The target is a DUF192 domain-containing protein from Actinomycetota, possibly just one domain of it. The binding site combines a face of beta strands, bearing aromatic, aliphatic and charged side chains, with neighbouring loops.

Target sequence: MSSITQHSVEFSLSLPTTVTIRRELHSDRREQGILLHHRRAMRIGDISAKELVLWSTTAPMAVTVCVPAGSLIVWNVWRDNGAMHGLLGNAEIRTVELPDGGVLLECCDGHAPSASTDLRVELSFDPPLAQQA

Starting design, a 71-residue minibinder: NVNEDKLGKTDEKLFIAYARLLFDARDRIRENPGKREEIIAEFARELRELLRKNGVENIFEIVRRESVKLL

The binder meets this site mainly through its first helix, with further contacts from its N-terminal loop and third helix. All structures and binding effects here are computed; none are measured. Each round edits the working design, the best so far, which begins as the starting design.

Q: Is predicted binding preserved, improved or reduced by R30M?

A: Greatly reduced. Binder Arg30, on the first helix, forms a salt bridge with target Glu10, whereas methionine finds no lasting partner. It is long and flexible too, so the missing charge is the likely cause.

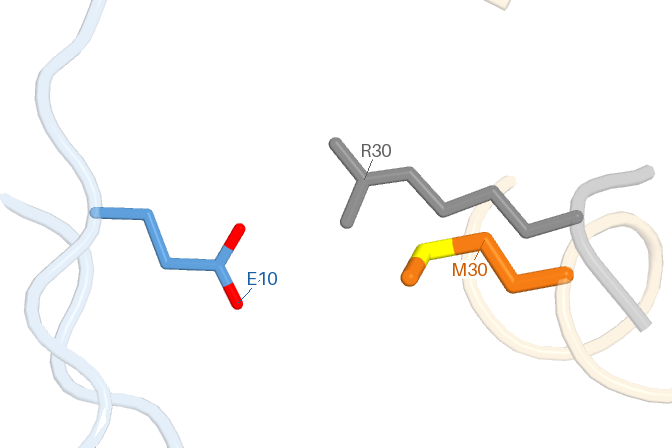
R30M beside target Glu10, with the old side chain gray, the new one orange and target residues blue. Throughout, dashed lines are the polar contacts of just the one model drawn; a bond that most other predictions lack is treated as absent in the text.

Q: Is I16L predicted to gain affinity?

A: No, predicted affinity falls. Either side chain at this first-helix position rests against target Glu51, so the contacts do not explain the loss. Isoleucine's branching close to the backbone may simply fit better.

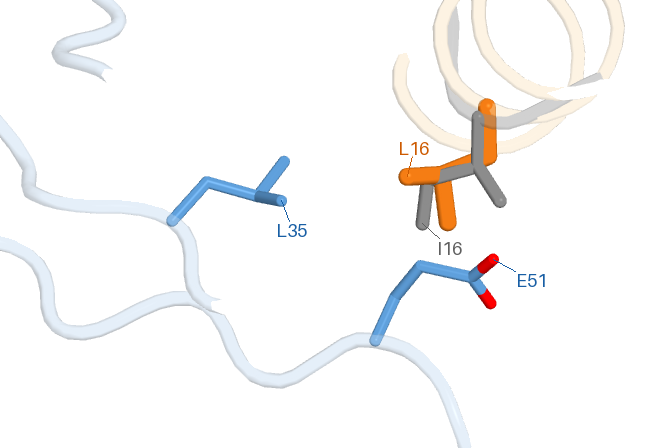
I16L with target Leu35 and Glu51.

Q: Does F23W damage modelled binding?

A: It doesn't; modelled binding is about the same. Binder Phe23, on the first helix, lies against target Ile73, Trp75 and Leu87. Tryptophan keeps these and reaches Ser8 and His37 as the pose shifts. The larger ring is accommodated without benefit, and Phe23 stays.

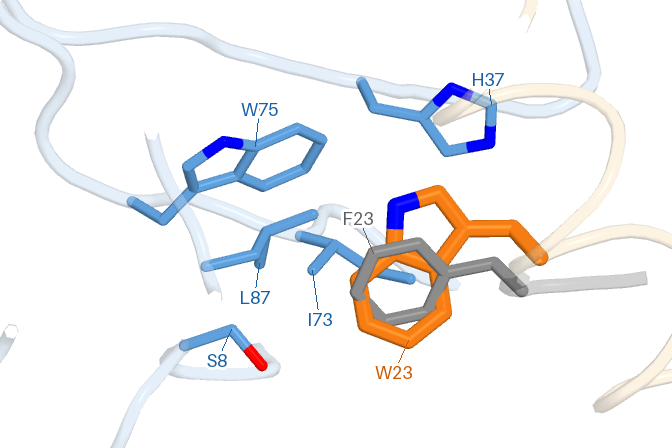
F23W with target Ser8, His37, Ile73, Trp75 and Leu87.

Q: What does N1L/F23M do to predicted binding?

A: It impairs it severely. At the binder's N-terminus, Leu1 settles against target Ile44 and Ile47, where asparagine only grazed another patch. Met23 keeps target Trp75 and adds His37, but loses Ile73 and Leu87. A new salt bridge from binder Glu31 to target Arg39 does not rescue the design. Losing the ring may hurt, though neither edit is tested alone.

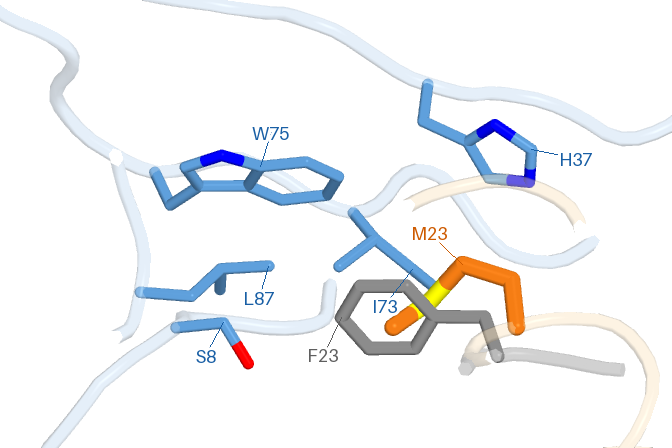
F23M with target His37, Ile73, Trp75 and Leu87.

Q: Is the N3R/L70M variant predicted to bind more strongly than the working design?

A: No, more weakly. Binder position 3, in the N-terminal loop, only brushes the target before and after. On the third helix, Met70 touches target His7 just as leucine did. The contacts offer no clear explanation, and the blame cannot be divided.

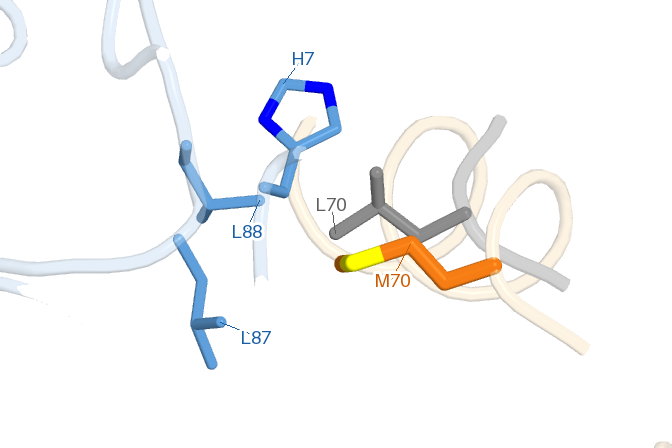
L70M with target His7, Leu87 and Leu88.

Q: Would switching to F15I improve predicted binding?

A: No, it is a major setback. Binder Phe15, on the first helix, nestles among target Leu35, Trp75, Val77 and the stretch from Met84 to Leu87. With isoleucine, the complex cannot be modelled reliably. A shorter, branched side chain probably cannot fill the space that a flat ring occupies.

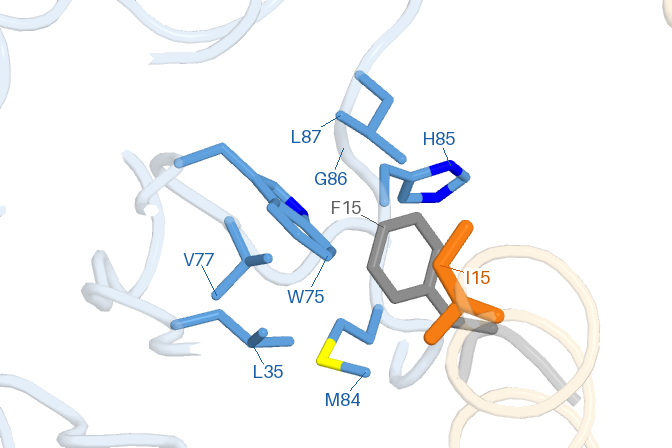
F15I with target Leu35, Trp75, Val77 and Met84 to Leu87.

Q: Does Y18R/F23L preserve, improve or reduce predicted binding?

A: It reduces it. On the binder's first helix, Tyr18 leans on target Leu88, while arginine makes no consistent contact. Leu23 keeps target Ile73 and Trp75 and adds His37, but lets go of Leu87, as does binder Phe15. Both edits remove a ring from a hydrophobic surface, and either could be responsible.

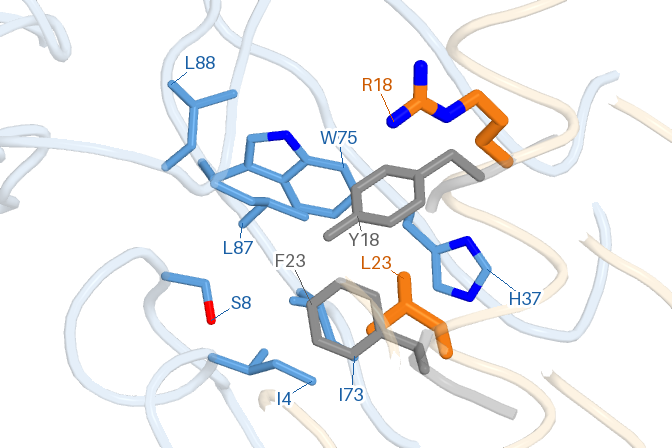
Y18R/F23L with target His37, Ile73, Trp75, Leu87 and Leu88.

Q: Does L22T raise predicted affinity?

A: No, it lowers it sharply, leaving no trustworthy pose. Binder Leu22 hardly reaches target Leu87, so direct contact explains little. Threonine is smaller, polar and less suited to helices, and may unsettle the first helix or its packing within the binder.

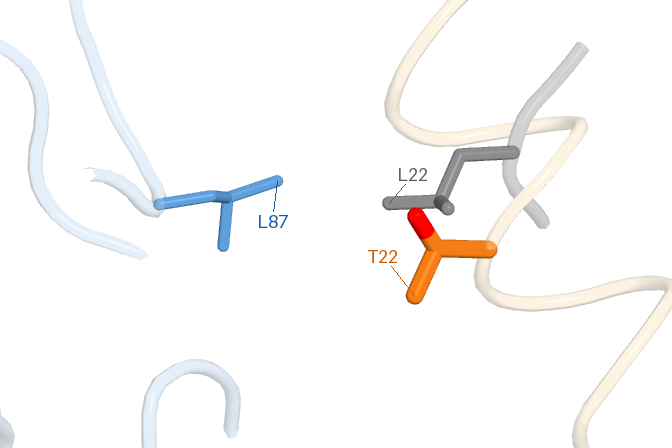
L22T beside target Leu87.

Q: Does F15Y harm modelled binding?

A: It doesn't; modelled binding improves. Tyr15 keeps phenylalanine's contacts, apart from target Leu87, and adds a hydrogen bond to target Trp75. A ring that fills the pocket while offering a polar partner plausibly explains the gain. Elsewhere, binder Glu31 pairs with target Arg39, and binder Phe23 trades Leu87 for His37. F15Y joins the working design.

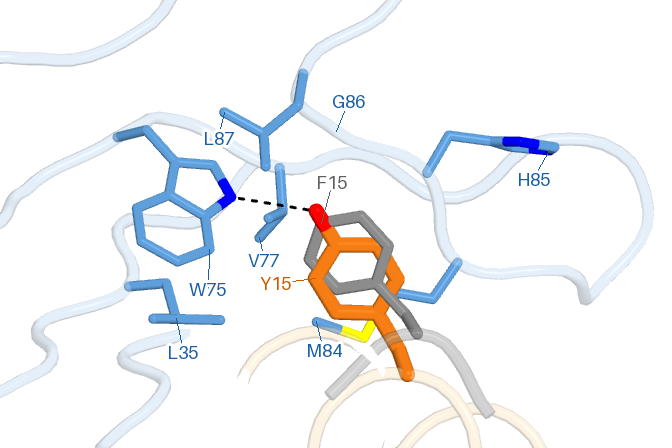
F15Y with target Leu35, Trp75, Val77 and Met84 to Leu87.

Q: How does E12S/E31L affect predicted binding?

A: It impairs it badly, and no dependable pose emerges. Near the start of the first helix, binder Glu12 hydrogen-bonds to target Trp55 and forms a salt bridge with Arg79. At the far end, binder Glu31 pairs with target Arg39. Neither serine nor leucine can complement an arginine's charge, but this round cannot separate their effects.

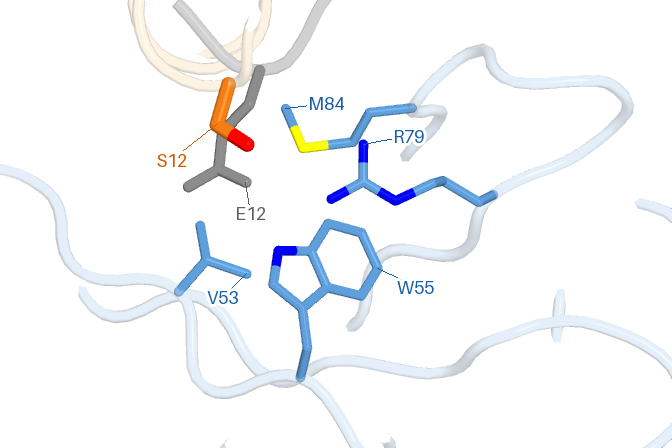
E12S with target Val53, Trp55, Arg79 and Met84.

Q: Is L22F/F23W a stronger predicted binder than the working design?

A: No, a weaker one. Binder Leu22 now rests on target Ile4, a contact that phenylalanine fails to keep. Trp23 also loses Ile4 while gaining Ser8. Since F23W alone was neutral, suspicion falls on Phe22 or on crowding between the rings, although that earlier test lacked Tyr15.

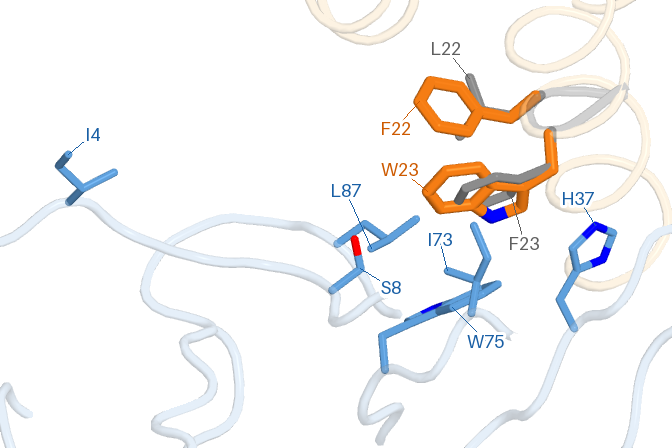
L22F/F23W with target Ile4, Ser8, His37, Ile73 and Trp75.

Q: Would adopting A19V improve the predicted interaction?

A: No, it is a lateral change. Binder Ala19, mid-helix, sits against target Trp75, and valine reaches Glu51 as well. The pose shifts, and binder Tyr15 loses its packing on Trp75 while gaining a hydrogen bond to the target's Gly86 backbone. Gains and losses seem to cancel, so Ala19 stays.

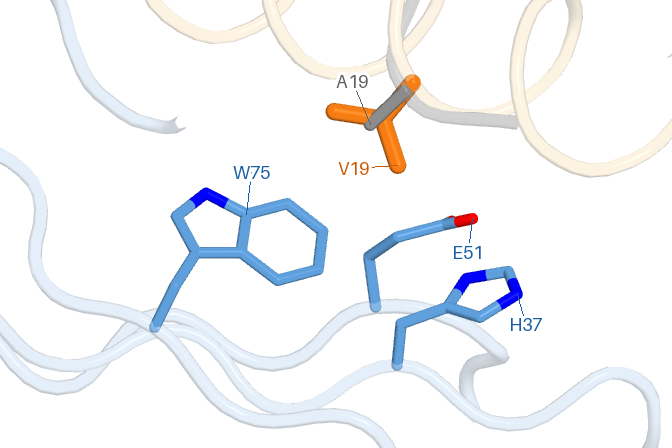
A19V with target His37, Glu51 and Trp75.

Q: Is predicted binding preserved, improved or reduced by G8A?

A: Roughly preserved. Binder Gly8, in the N-terminal loop, has no stable partner, and alanine merely skims target Arg79. The salt bridge from binder Asp27 to target Arg39 disappears without evident cost. The edit is not kept.

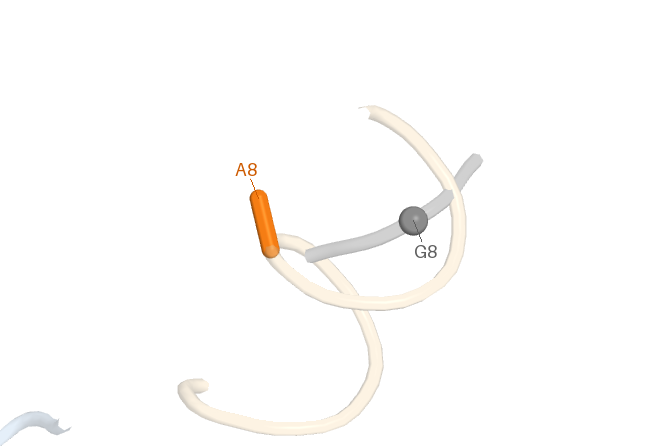
G8A, with the old binder laid onto the new pose and no target residue near enough to draw.

Q: Is T10I predicted to gain affinity?

A: No, predicted affinity is essentially unchanged. Neither threonine nor isoleucine at this binder loop position holds on to the target, so the added hydrophobic surface apparently goes unused. The working design stays as it is.

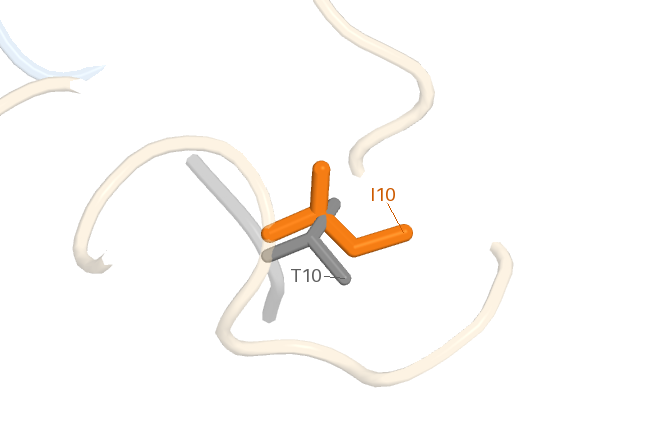
T10I, with no target residue near enough to draw.

Q: Does R20F/K69R damage modelled binding?

A: It does; modelled binding suffers. Binder Arg20, on the first helix, lies along target Lys50 and Glu51 and forms a salt bridge with the latter. Phenylalanine only glances off this charged patch. On the third helix, Lys69 touches target Ile4 and hydrogen-bonds to the Leu87 backbone, and arginine keeps neither contact. Either loss could matter.

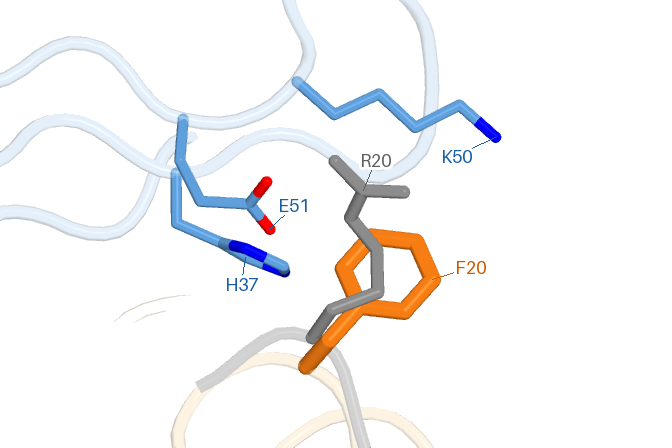
R20F with target His37, Lys50 and Glu51.

Q: What does E31Y do to predicted binding?

A: It impairs it severely, leaving the binder's placement uncertain. Tyrosine cannot replace binder Glu31's salt bridge with target Arg39. Both variants lacking this glutamate fare badly, suggesting that its charge matters. Yet the starting design docks without that bridge, so the bridge may not be the whole explanation.

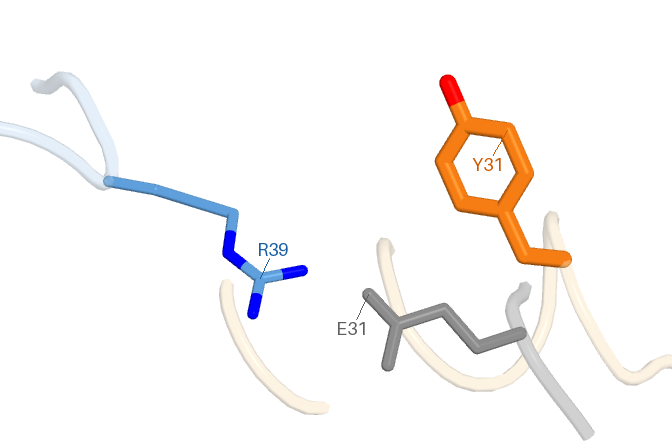
E31Y beside target Arg39.

Q: Is R26Y predicted to bind more strongly than the working design?

A: No, more weakly. Binder Arg26, a helical turn from Arg30, also forms a salt bridge with target Glu10. Tyrosine rests on target Ile4 instead, and binder Tyr15 loses its packing on Trp75. The new hydrophobic contact seems a poor exchange for the charge pair.

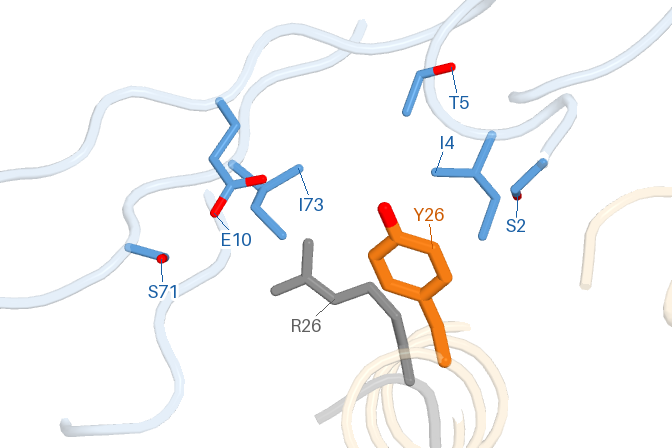
R26Y with target Ile4, Glu10, Ser71 and Ile73.

Q: Would switching to T10I/Y18F improve predicted binding?

A: Yes, it is an improvement, and both edits are kept. Binder Tyr18 has only been grazing target Leu87, whereas the less polar phenylalanine settles on Leu88. The pose shifts, and binder Ile10 takes over from Asp11 in hydrogen-bonding to the target's Met84 backbone, using its own backbone to do so. Binder Tyr15 bonds to the Gly86 backbone, and Phe23 regains Leu87. T10I alone was neutral, which points to Y18F or the combination; Y18F is never tested alone.

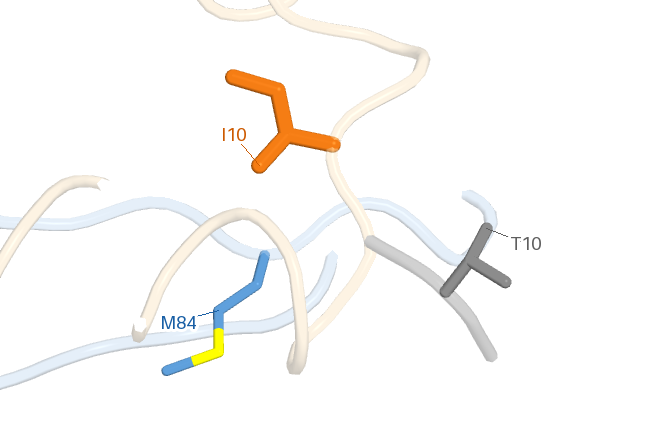
T10I beside target Met84, with the old binder laid onto the new pose.

The best design overall carries T10I/F15Y/Y18F. It is predicted to bind far better than the starting design, with a confidently modelled interface.

Final sequence: NVNEDKLGKIDEKLYIAFARLLFDARDRIRENPGKREEIIAEFARELRELLRKNGVENIFEIVRRESVKLL

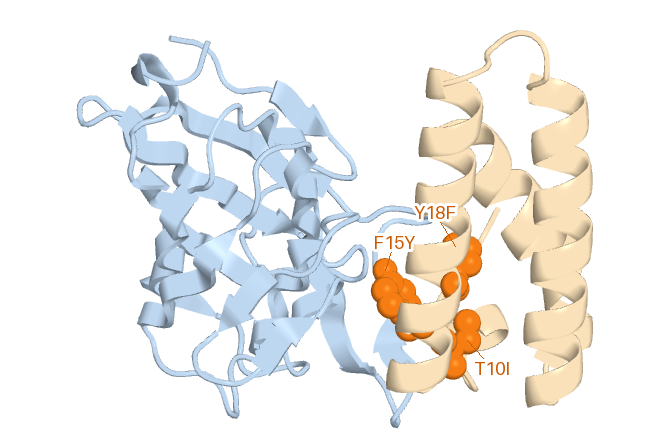
The final complex, with the target pale blue, the binder pale orange and side chains that differ from the start as orange spheres.

The predictions favor a helix with a hydrophobic center and charged flanks. Binder position 15 wants an aromatic ring, preferably tyrosine, which packs around target Trp75 and hydrogen-bonds to it and the Gly86 backbone. Position 23 takes phenylalanine, or tryptophan at no gain, over target Ile73 and Trp75. Phe18, alongside Ile10, suits target Leu88. Isoleucine is preferred at 16 and leucine at 22, while 19 accepts alanine or valine.

Around this center, the predictions favor binder Arg26 and Arg30 facing target Glu10, and binder Glu31 facing target Arg39. Binder Glu12, against target Trp55 and Arg79, and binder Arg20, against target Glu51, also look worth keeping, though each is changed only alongside another edit. Avoid neutralizing these charges, giving up the rings at 15 or 23, or making position 22 small and polar.